# Shaping a minibinder against a Prunus Copia-like domain

One glutamine stood out on the target surface: in the starting model it formed hydrogen bonds with three different binder residues, beside a patch of methionines and other nonpolar side chains. The target was a retrotransposon Copia-like N-terminal domain-containing protein from Prunus, possibly just one domain of it, and the binder was a helical miniprotein of 77 residues. All structures and outcomes here were predicted by computer, and none was tested at the bench.

Target sequence: MGEKVESTTTVTNATTTIISESEANPNMKLCSVLLTGFNYIPWSRAVTLALGGKSKLEYINGKIPAPDDGDPKFEEWLSKDQLVMSWILNSMGPQVAKMFSYSDSSQNLWESLKEMYEQQDNAARIFELKREIAEA

Starting binder: SIEELLKEVDEGLEELAEILPGIDEEMLEELRKLARENPMALMAVMLMFSDQISPEDQDIWDRFVDAMQEYKKARSQ

Predicted complex (target, then binder):
């Protein structure tokens, strides 16, 4: 019942099937190093390159905004956006990922990350000052 | 309410201060002030401690982050 149309290529080889499954895998990581409190710059560069190589960069740079709720393409867009968002979250350490789990879109997630880590320079100076006082 | 969410944030900070050796009473009070003044900056400071959270303490971290996210969202409304 029903699977033969998409499965005509299953006769070819398992490699094609595996590649298709891997590209849609919501558990995929985009970077071998997980995002921590201190490695945003190299992490973000690696993730940006990985998304570019998958032709998904437009989900984080604002070039493919969400369609209107009534648009018939909304569900297709959402499926792809949620896949990209899952890849980004899976590339984070679990404590960091928890901080960004409320994001509504890949673009919102990406902008929130950038904003958070830009604030971190100020936070690092505050933390270092407090540590110097405590050690004195 | 915003007041209830802030109380949850304050309680989460107290719990984290008990398990994180870098947070003494003076630092805890500064973090409480920061929650009121700039929730995003508080999240950025607490992110610096995230690597020190052991698996046994993950639920304390998760509760704090949940409270912070709800508080921040309520503040921006």
């Amino acid at each position: 019942m029903g699977e033969k149309v998409e499965s005509t290529t299953t006769v070819t080889n398992a490699t094609t099937t595996i590649i298709s499954e891997s590209e849609a895998n919501p558990n995929m990581k985009l970077c071998s190093v997980l995002l921590t409190g201190f490695n945003y710059i190299p992490w973000s560069r690696a993730v940006t390159l990985a998304l570019g190589g998958k032709s998904k960069l437009e989900y984080i740079n604002g070039k493919i905004p969400a369609p209107d709720d009534g648009d018939p393409k909304f569900e297709e867009w959402l499926s792809k956006d949620q896949l990209v968002m899952s890849w980004i979250l899976n590339s984070m350490g679990p404590q960091v990922a928890k901080m960004f789990s409320y994001s509504d879109s890949s673009q919102n997630l990406w902008e929130s990350l950038k904003e958070m880590y830009e604030q971190q320079d100020n936070a690092a100076r505050i933390f270092e000052l407090k540590r110097e006082i405590a050690e004195a | 309410s915003i007041e209830e969410l802030l109380k949850e944030v304050d309680e989460g900070l107290e719990e984290l201060a008990e398990i994180l050796p870098g947070i003494d009473e003076e630092m805890l009070e500064e973090l409480r002030k920061l929650a009121r003044e700039n929730p995003m900056a508080l999240m950025a400071v607490m992110l610096m401690f995230s690597d020190q959270i052991s698996p046994e303490d993950q639920d304390i971290w998760d509760r704090f982050v949940d409270a912070m996210q709800e508080y921040k969202k309520a503040r921006s409304q």

Each variant carried one substitution and was compared with the reference, the best design up to that point.

## Helix 2 and the target's Phe127 and Lys130

The first variant changed binder methionine 27, which rested against target Phe127, to alanine. Predicted binding was essentially unchanged. Alanine still touched the ring, and binder Ala44 gained a backbone hydrogen bond to target Gln120, so the long side chain seemed dispensable. The starting design remained the reference.

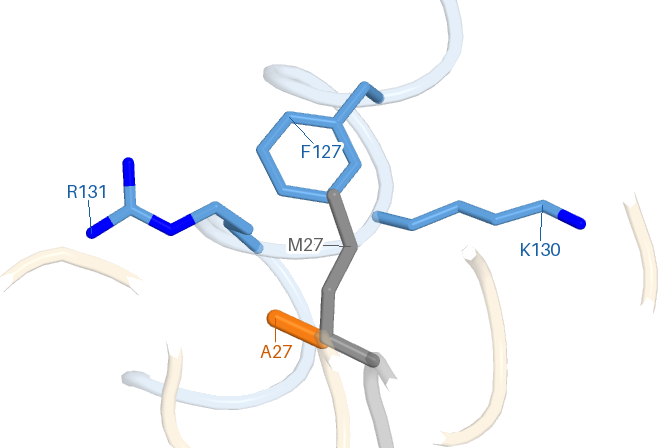
Methionine 27 to alanine near target Phe127, Lys130 and Arg131, with the old side chain gray, the new one orange and target residues blue. Dashes in these pictures mark polar contacts in a single prediction; the discussion ignores those that don't recur across predictions.

Binder glutamate 30, which only grazed target Lys130, was changed to tyrosine. The variant ranked level with the reference and was set aside. Tyrosine lay against the lysine, and binder Asp51 reached target Thr36, but the extra contact brought no evident benefit.

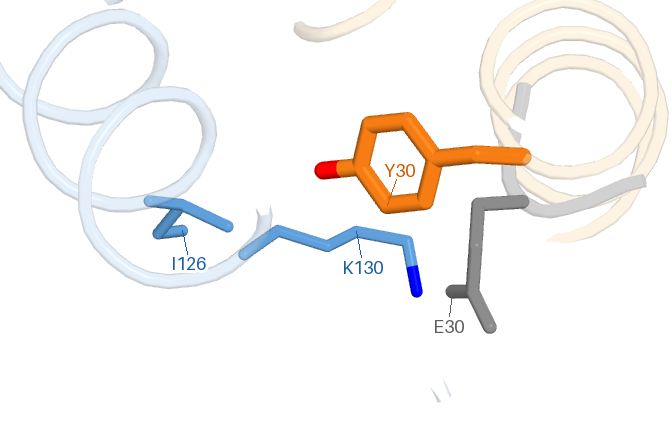
Glutamate 30 to tyrosine, with target Ile126 and Lys130.

## Helices 3 and 4 across the central surface

In helix 4, binder aspartate 66 formed a salt bridge with target Lys98. Changing it to glutamate lowered predicted affinity. Although the charge was preserved, the new residue had no stable contact with the target. The additional methylene group probably put the carboxylate out of position.

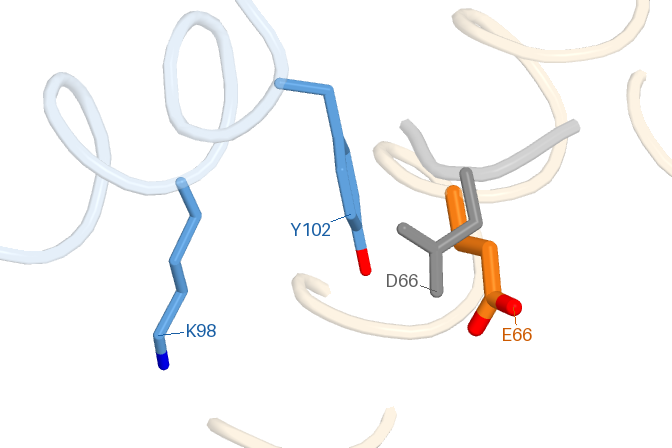
Aspartate 66 to glutamate, with target Lys98 and Tyr102.

Binder serine 50, in helix 3, brushed target Gly37, Gln95 and Val96. Its substitution with proline left the ranking about where it was, and the reference stood. Proline made no lasting target contact, suggesting that the serine's light touches contributed little.

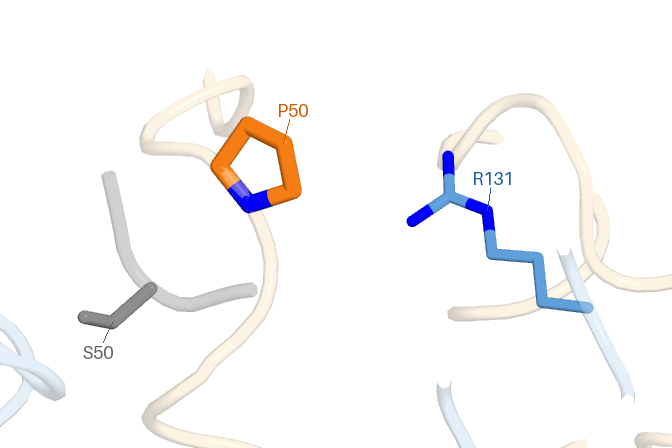
Serine 50 to proline, with target Arg131 and the old binder superimposed on the new pose.

The same serine was next changed to asparagine. This variant came out far behind in the prediction. No reliable binding pose emerged, so contacts could not explain the loss, though a bulkier polar group may have been hard to accommodate there.

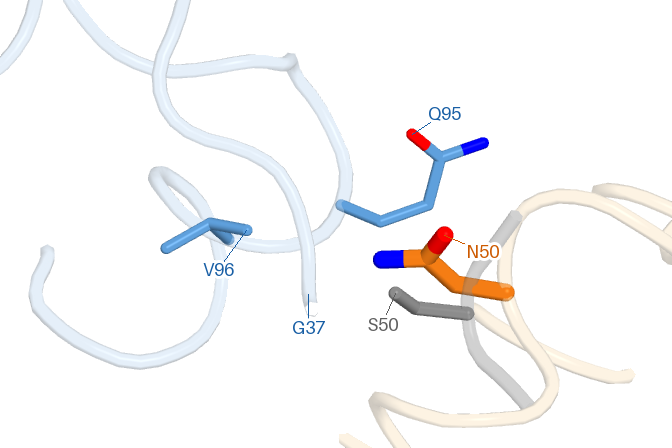
Serine 50 to asparagine, with target Gly37, Gln95 and Val96.

Another variant changed serine 50 to lysine, and predicted binding was weaker. Lysine leaned on target Gln95, but contacts shifted elsewhere: binder Trp61 lost target Met99, and binder Gln69 traded its hydrogen bond to the Met99 backbone for simple packing. The long side chain may have nudged the binder out of its seat.

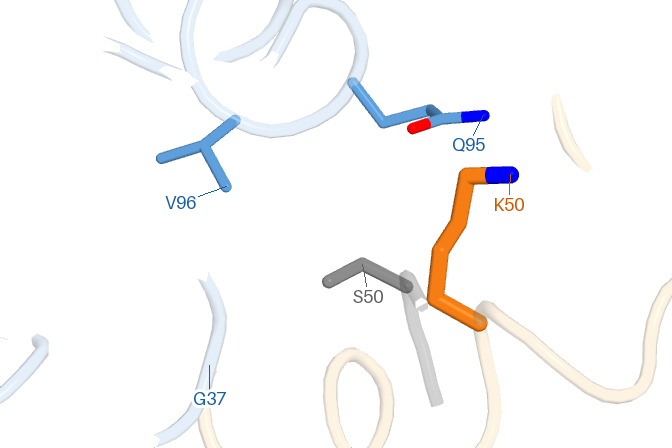
Serine 50 to lysine, with target Gly37, Gln95 and Val96.

Binder methionine 48, which spanned target Phe38, Gln120 and Ala124, was shortened to valine. The prediction scarcely moved, and methionine was retained. Valine lost Ala124 but kept the other two partners, which apparently sufficed.

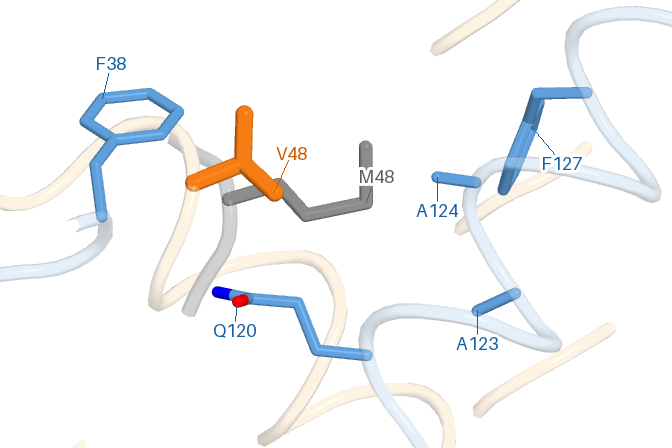
Methionine 48 to valine, with target Phe38, Gln120, Ala123, Ala124 and Phe127.

Its neighbor, binder leucine 47, nestled among target Val96, Met99 and Tyr117. Changing it to proline made the design far inferior by the score, with no dependable pose. Proline lacks both leucine's reach and a backbone amide hydrogen, so it probably compromised the hydrophobic packing and this stretch of helix 3 together.

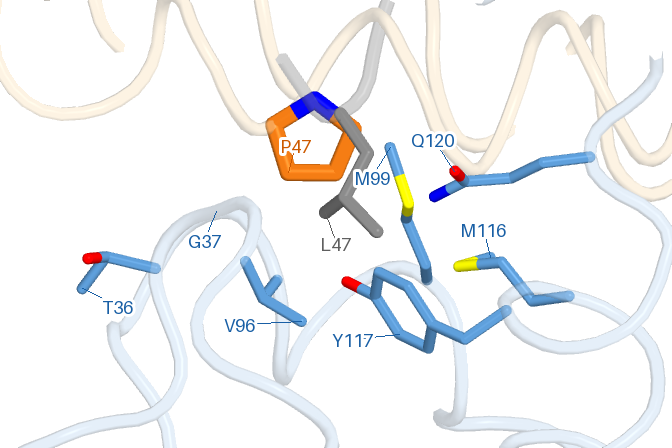
Leucine 47 to proline, with target Thr36, Gly37, Val96, Met99, Met116, Tyr117 and Gln120.

Binder aspartate 66, the partner of target Lys98, was then changed to leucine. The variant ranked worse. Leucine settled against target Tyr102 and binder Gln58 picked up a hydrogen bond to Lys98, but these gains apparently could not replace the salt bridge. Both substitutions at position 66 had lost that bridge, and both had fallen behind.

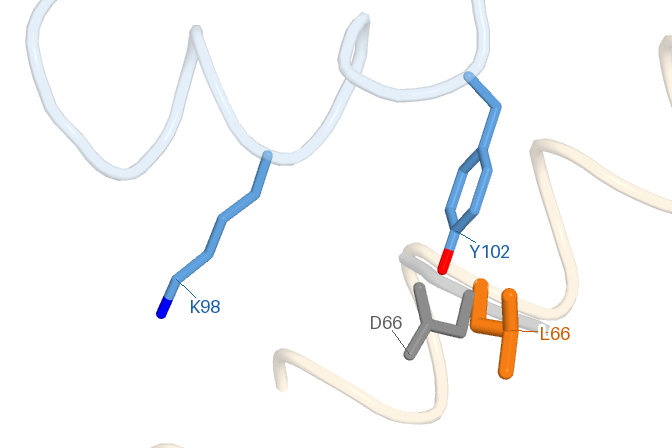
Aspartate 66 to leucine, with target Lys98 and Tyr102.

Binder phenylalanine 49, which lay against target Phe127, became leucine. Predicted affinity was similar, so the reference was kept. Leucine maintained the contact while nearby packing rearranged, suggesting that an aromatic ring was unnecessary.

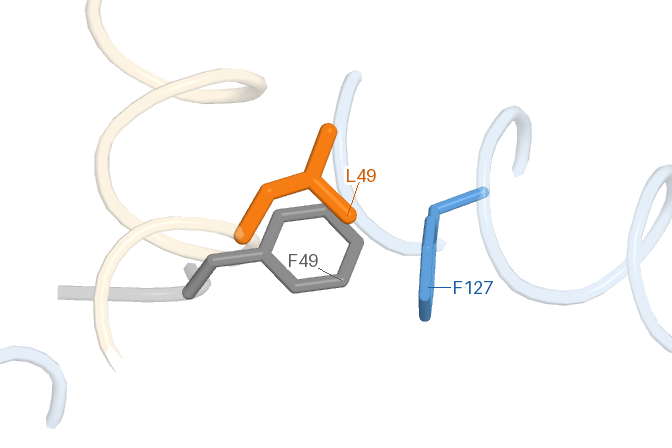
Phenylalanine 49 to leucine, with target Phe127.

## The flanks at the target's Glu115 and Tyr102

Binder methionine 40, in helix 3, touched target Glu115, Met116 and Gln119. It was changed to lysine. The variant came out ahead in the prediction and became the reference. Lysine gave up the methionine's packing and formed a salt bridge with Glu115. Pairing a charge with this acidic residue was probably worth more than covering it with a nonpolar chain.

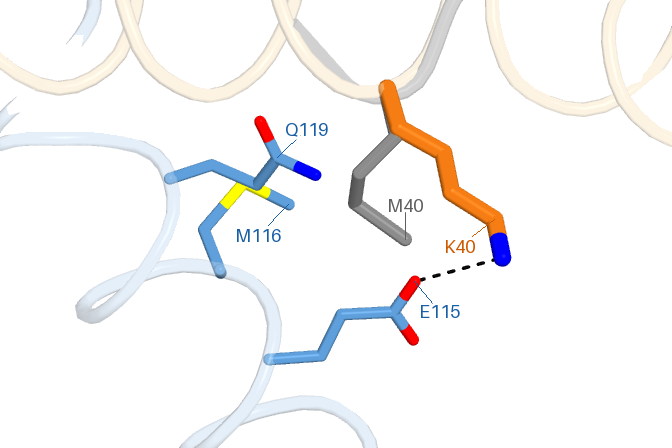
Methionine 40 to lysine, with target Glu115, Met116 and Gln119.

With Lys40 in place, binder glutamine 69 in helix 4 was changed to histidine. The glutamine had hydrogen-bonded to the backbone of target Met99 and rested on Tyr102. Predicted binding was stronger, and this design took over as the reference. Histidine kept only the Tyr102 contact. Its flat ring may have suited the tyrosine better, though the contacts alone did not explain the gain.

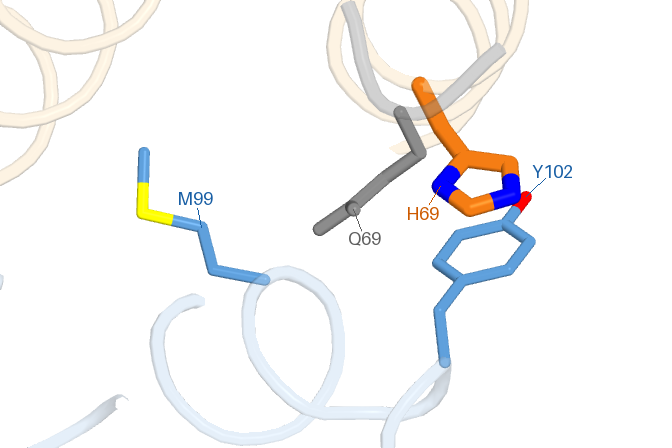
Glutamine 69 to histidine, with target Met99 and Tyr102.

## Around the target's Gln95 and Lys98, and along helix 3

Binder glutamine 58, in helix 4, both packed against and hydrogen-bonded to target Gln95. Changing it to valine made no clear difference to the ranking, and the substitution was not adopted. Valine hardly reached Gln95. The bond may have been expendable because binder Ile53 and Trp61 also held that residue.

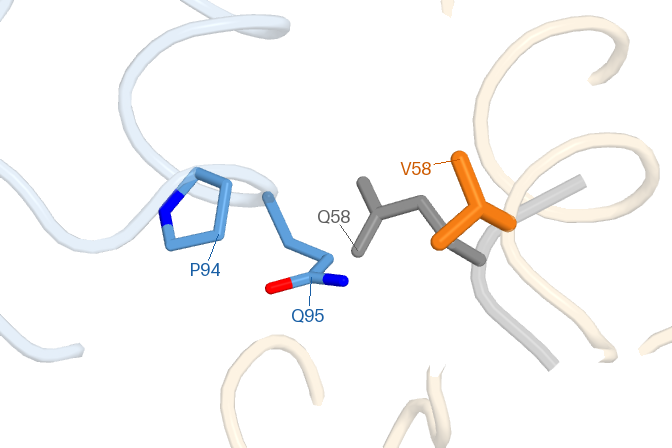
Glutamine 58 to valine, with target Pro94 and Gln95.

Binder leucine 47, which by now touched target Gly37 as well as Val96, Met99 and Tyr117, was trimmed to alanine. Predicted affinity was lower. Alanine contacted only Met99 and Met116. Because alanine favors helices, the loss pointed to the leucine side chain itself, which probably filled a hydrophobic hollow.

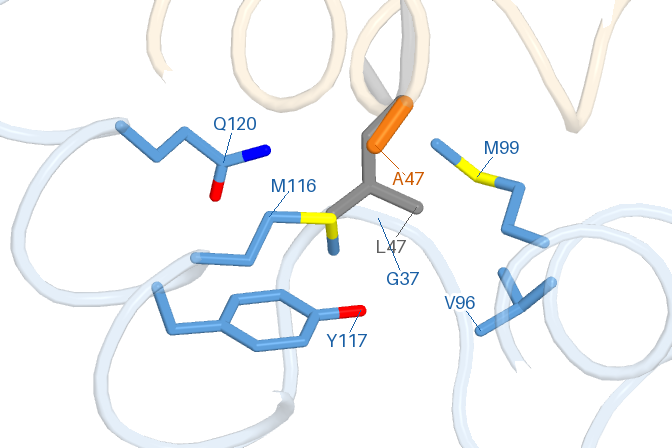
Leucine 47 to alanine, with target Gly37, Val96, Met99, Met116, Tyr117 and Gln120.

In helix 4, binder aspartate 62, lying against target Lys98, was changed to glutamine. The design ranked far worse. Glutamine still touched Lys98, but binder Trp61 no longer did, and binder Gln58 lost its hydrogen bond to target Gln95. A salt bridge that the reference had acquired between binder Glu30 and target Lys130 also disappeared. Removing a negative charge beside Lys98 may have unsettled the interface, although the added length could also have mattered.

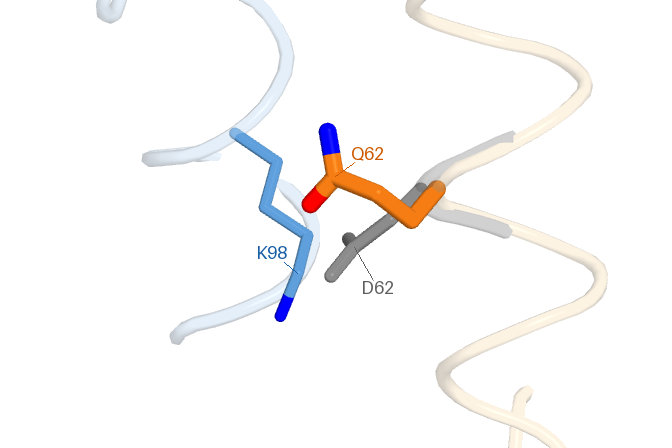
Aspartate 62 to glutamine, with target Lys98.

Binder phenylalanine 49, which had no persistent target contact in this reference, was changed to tyrosine. The two designs were comparable by the score, and phenylalanine stayed. Tyrosine likewise found no steady partner, while target Lys130 merely switched its salt bridge from binder Glu30 to binder Glu37.

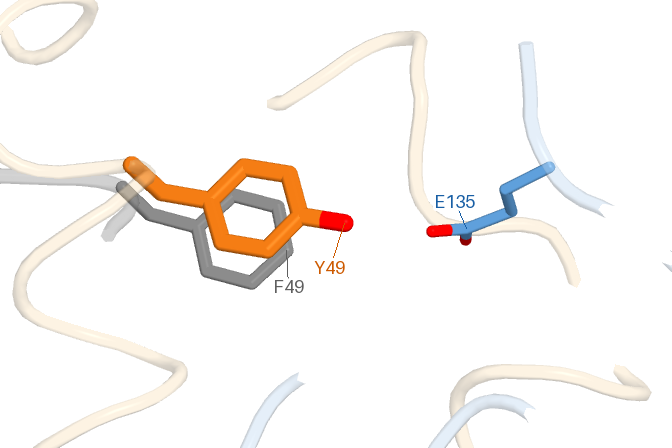
Phenylalanine 49 to tyrosine, with target Glu135.

Binder serine 50, still skimming target Gly37, Gln95 and Val96, was changed to alanine. Predicted binding held steady, and the reference was unchanged. Alanine packed against Gln95. Across the variants at this position, compact residues were tolerated and longer ones were not, which suggested limited room.

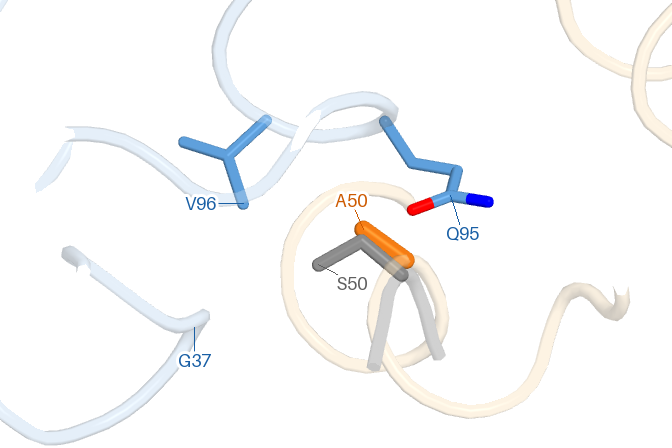
Serine 50 to alanine, with target Gly37, Gln95 and Val96.

## The assembled interface

The best design carried two substitutions, methionine 40 to lysine and glutamine 69 to histidine. It ranked far better than the starting binder, and its interface was predicted with confidence.

Final binder: SIEELLKEVDEGLEELAEILPGIDEEMLEELRKLARENPKALMAVMLMFSDQISPEDQDIWDRFVDAMHEYKKARSQ

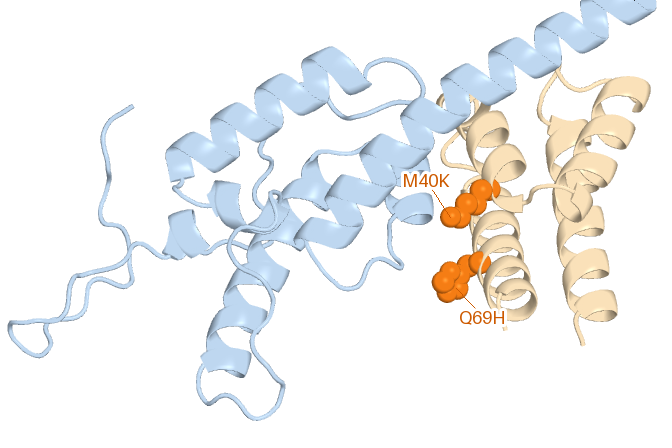
The final complex, with the target pale blue, the binder pale orange and the side chains that differ from the start as orange spheres.

## What the target asked of a binder

The predictions favored a hydrophobic center bordered by matched charges. At the center, binder Leu47 needed its full nonpolar side chain against target Val96, Met99 and Tyr117. Binder Met43, Trp61 and Val65 also covered target Met99, and binder Ile53 and Trp61 hydrogen-bonded to target Gln95, although none of those four binder residues was varied.

At the borders, the predictions favored aspartates at binder positions 62 and 66 beside target Lys98, lysine at 40 opposite target Glu115, and histidine at 69 against target Tyr102. Binder positions 27, 30, 48, 49 and 58 accepted the substitutions tried without clear gain or loss.

The changes to avoid, by these predictions, were shrinking Leu47 or replacing it with proline, putting a longer side chain at position 50, and altering either aspartate near target Lys98, even with a glutamate at 66 that kept the charge.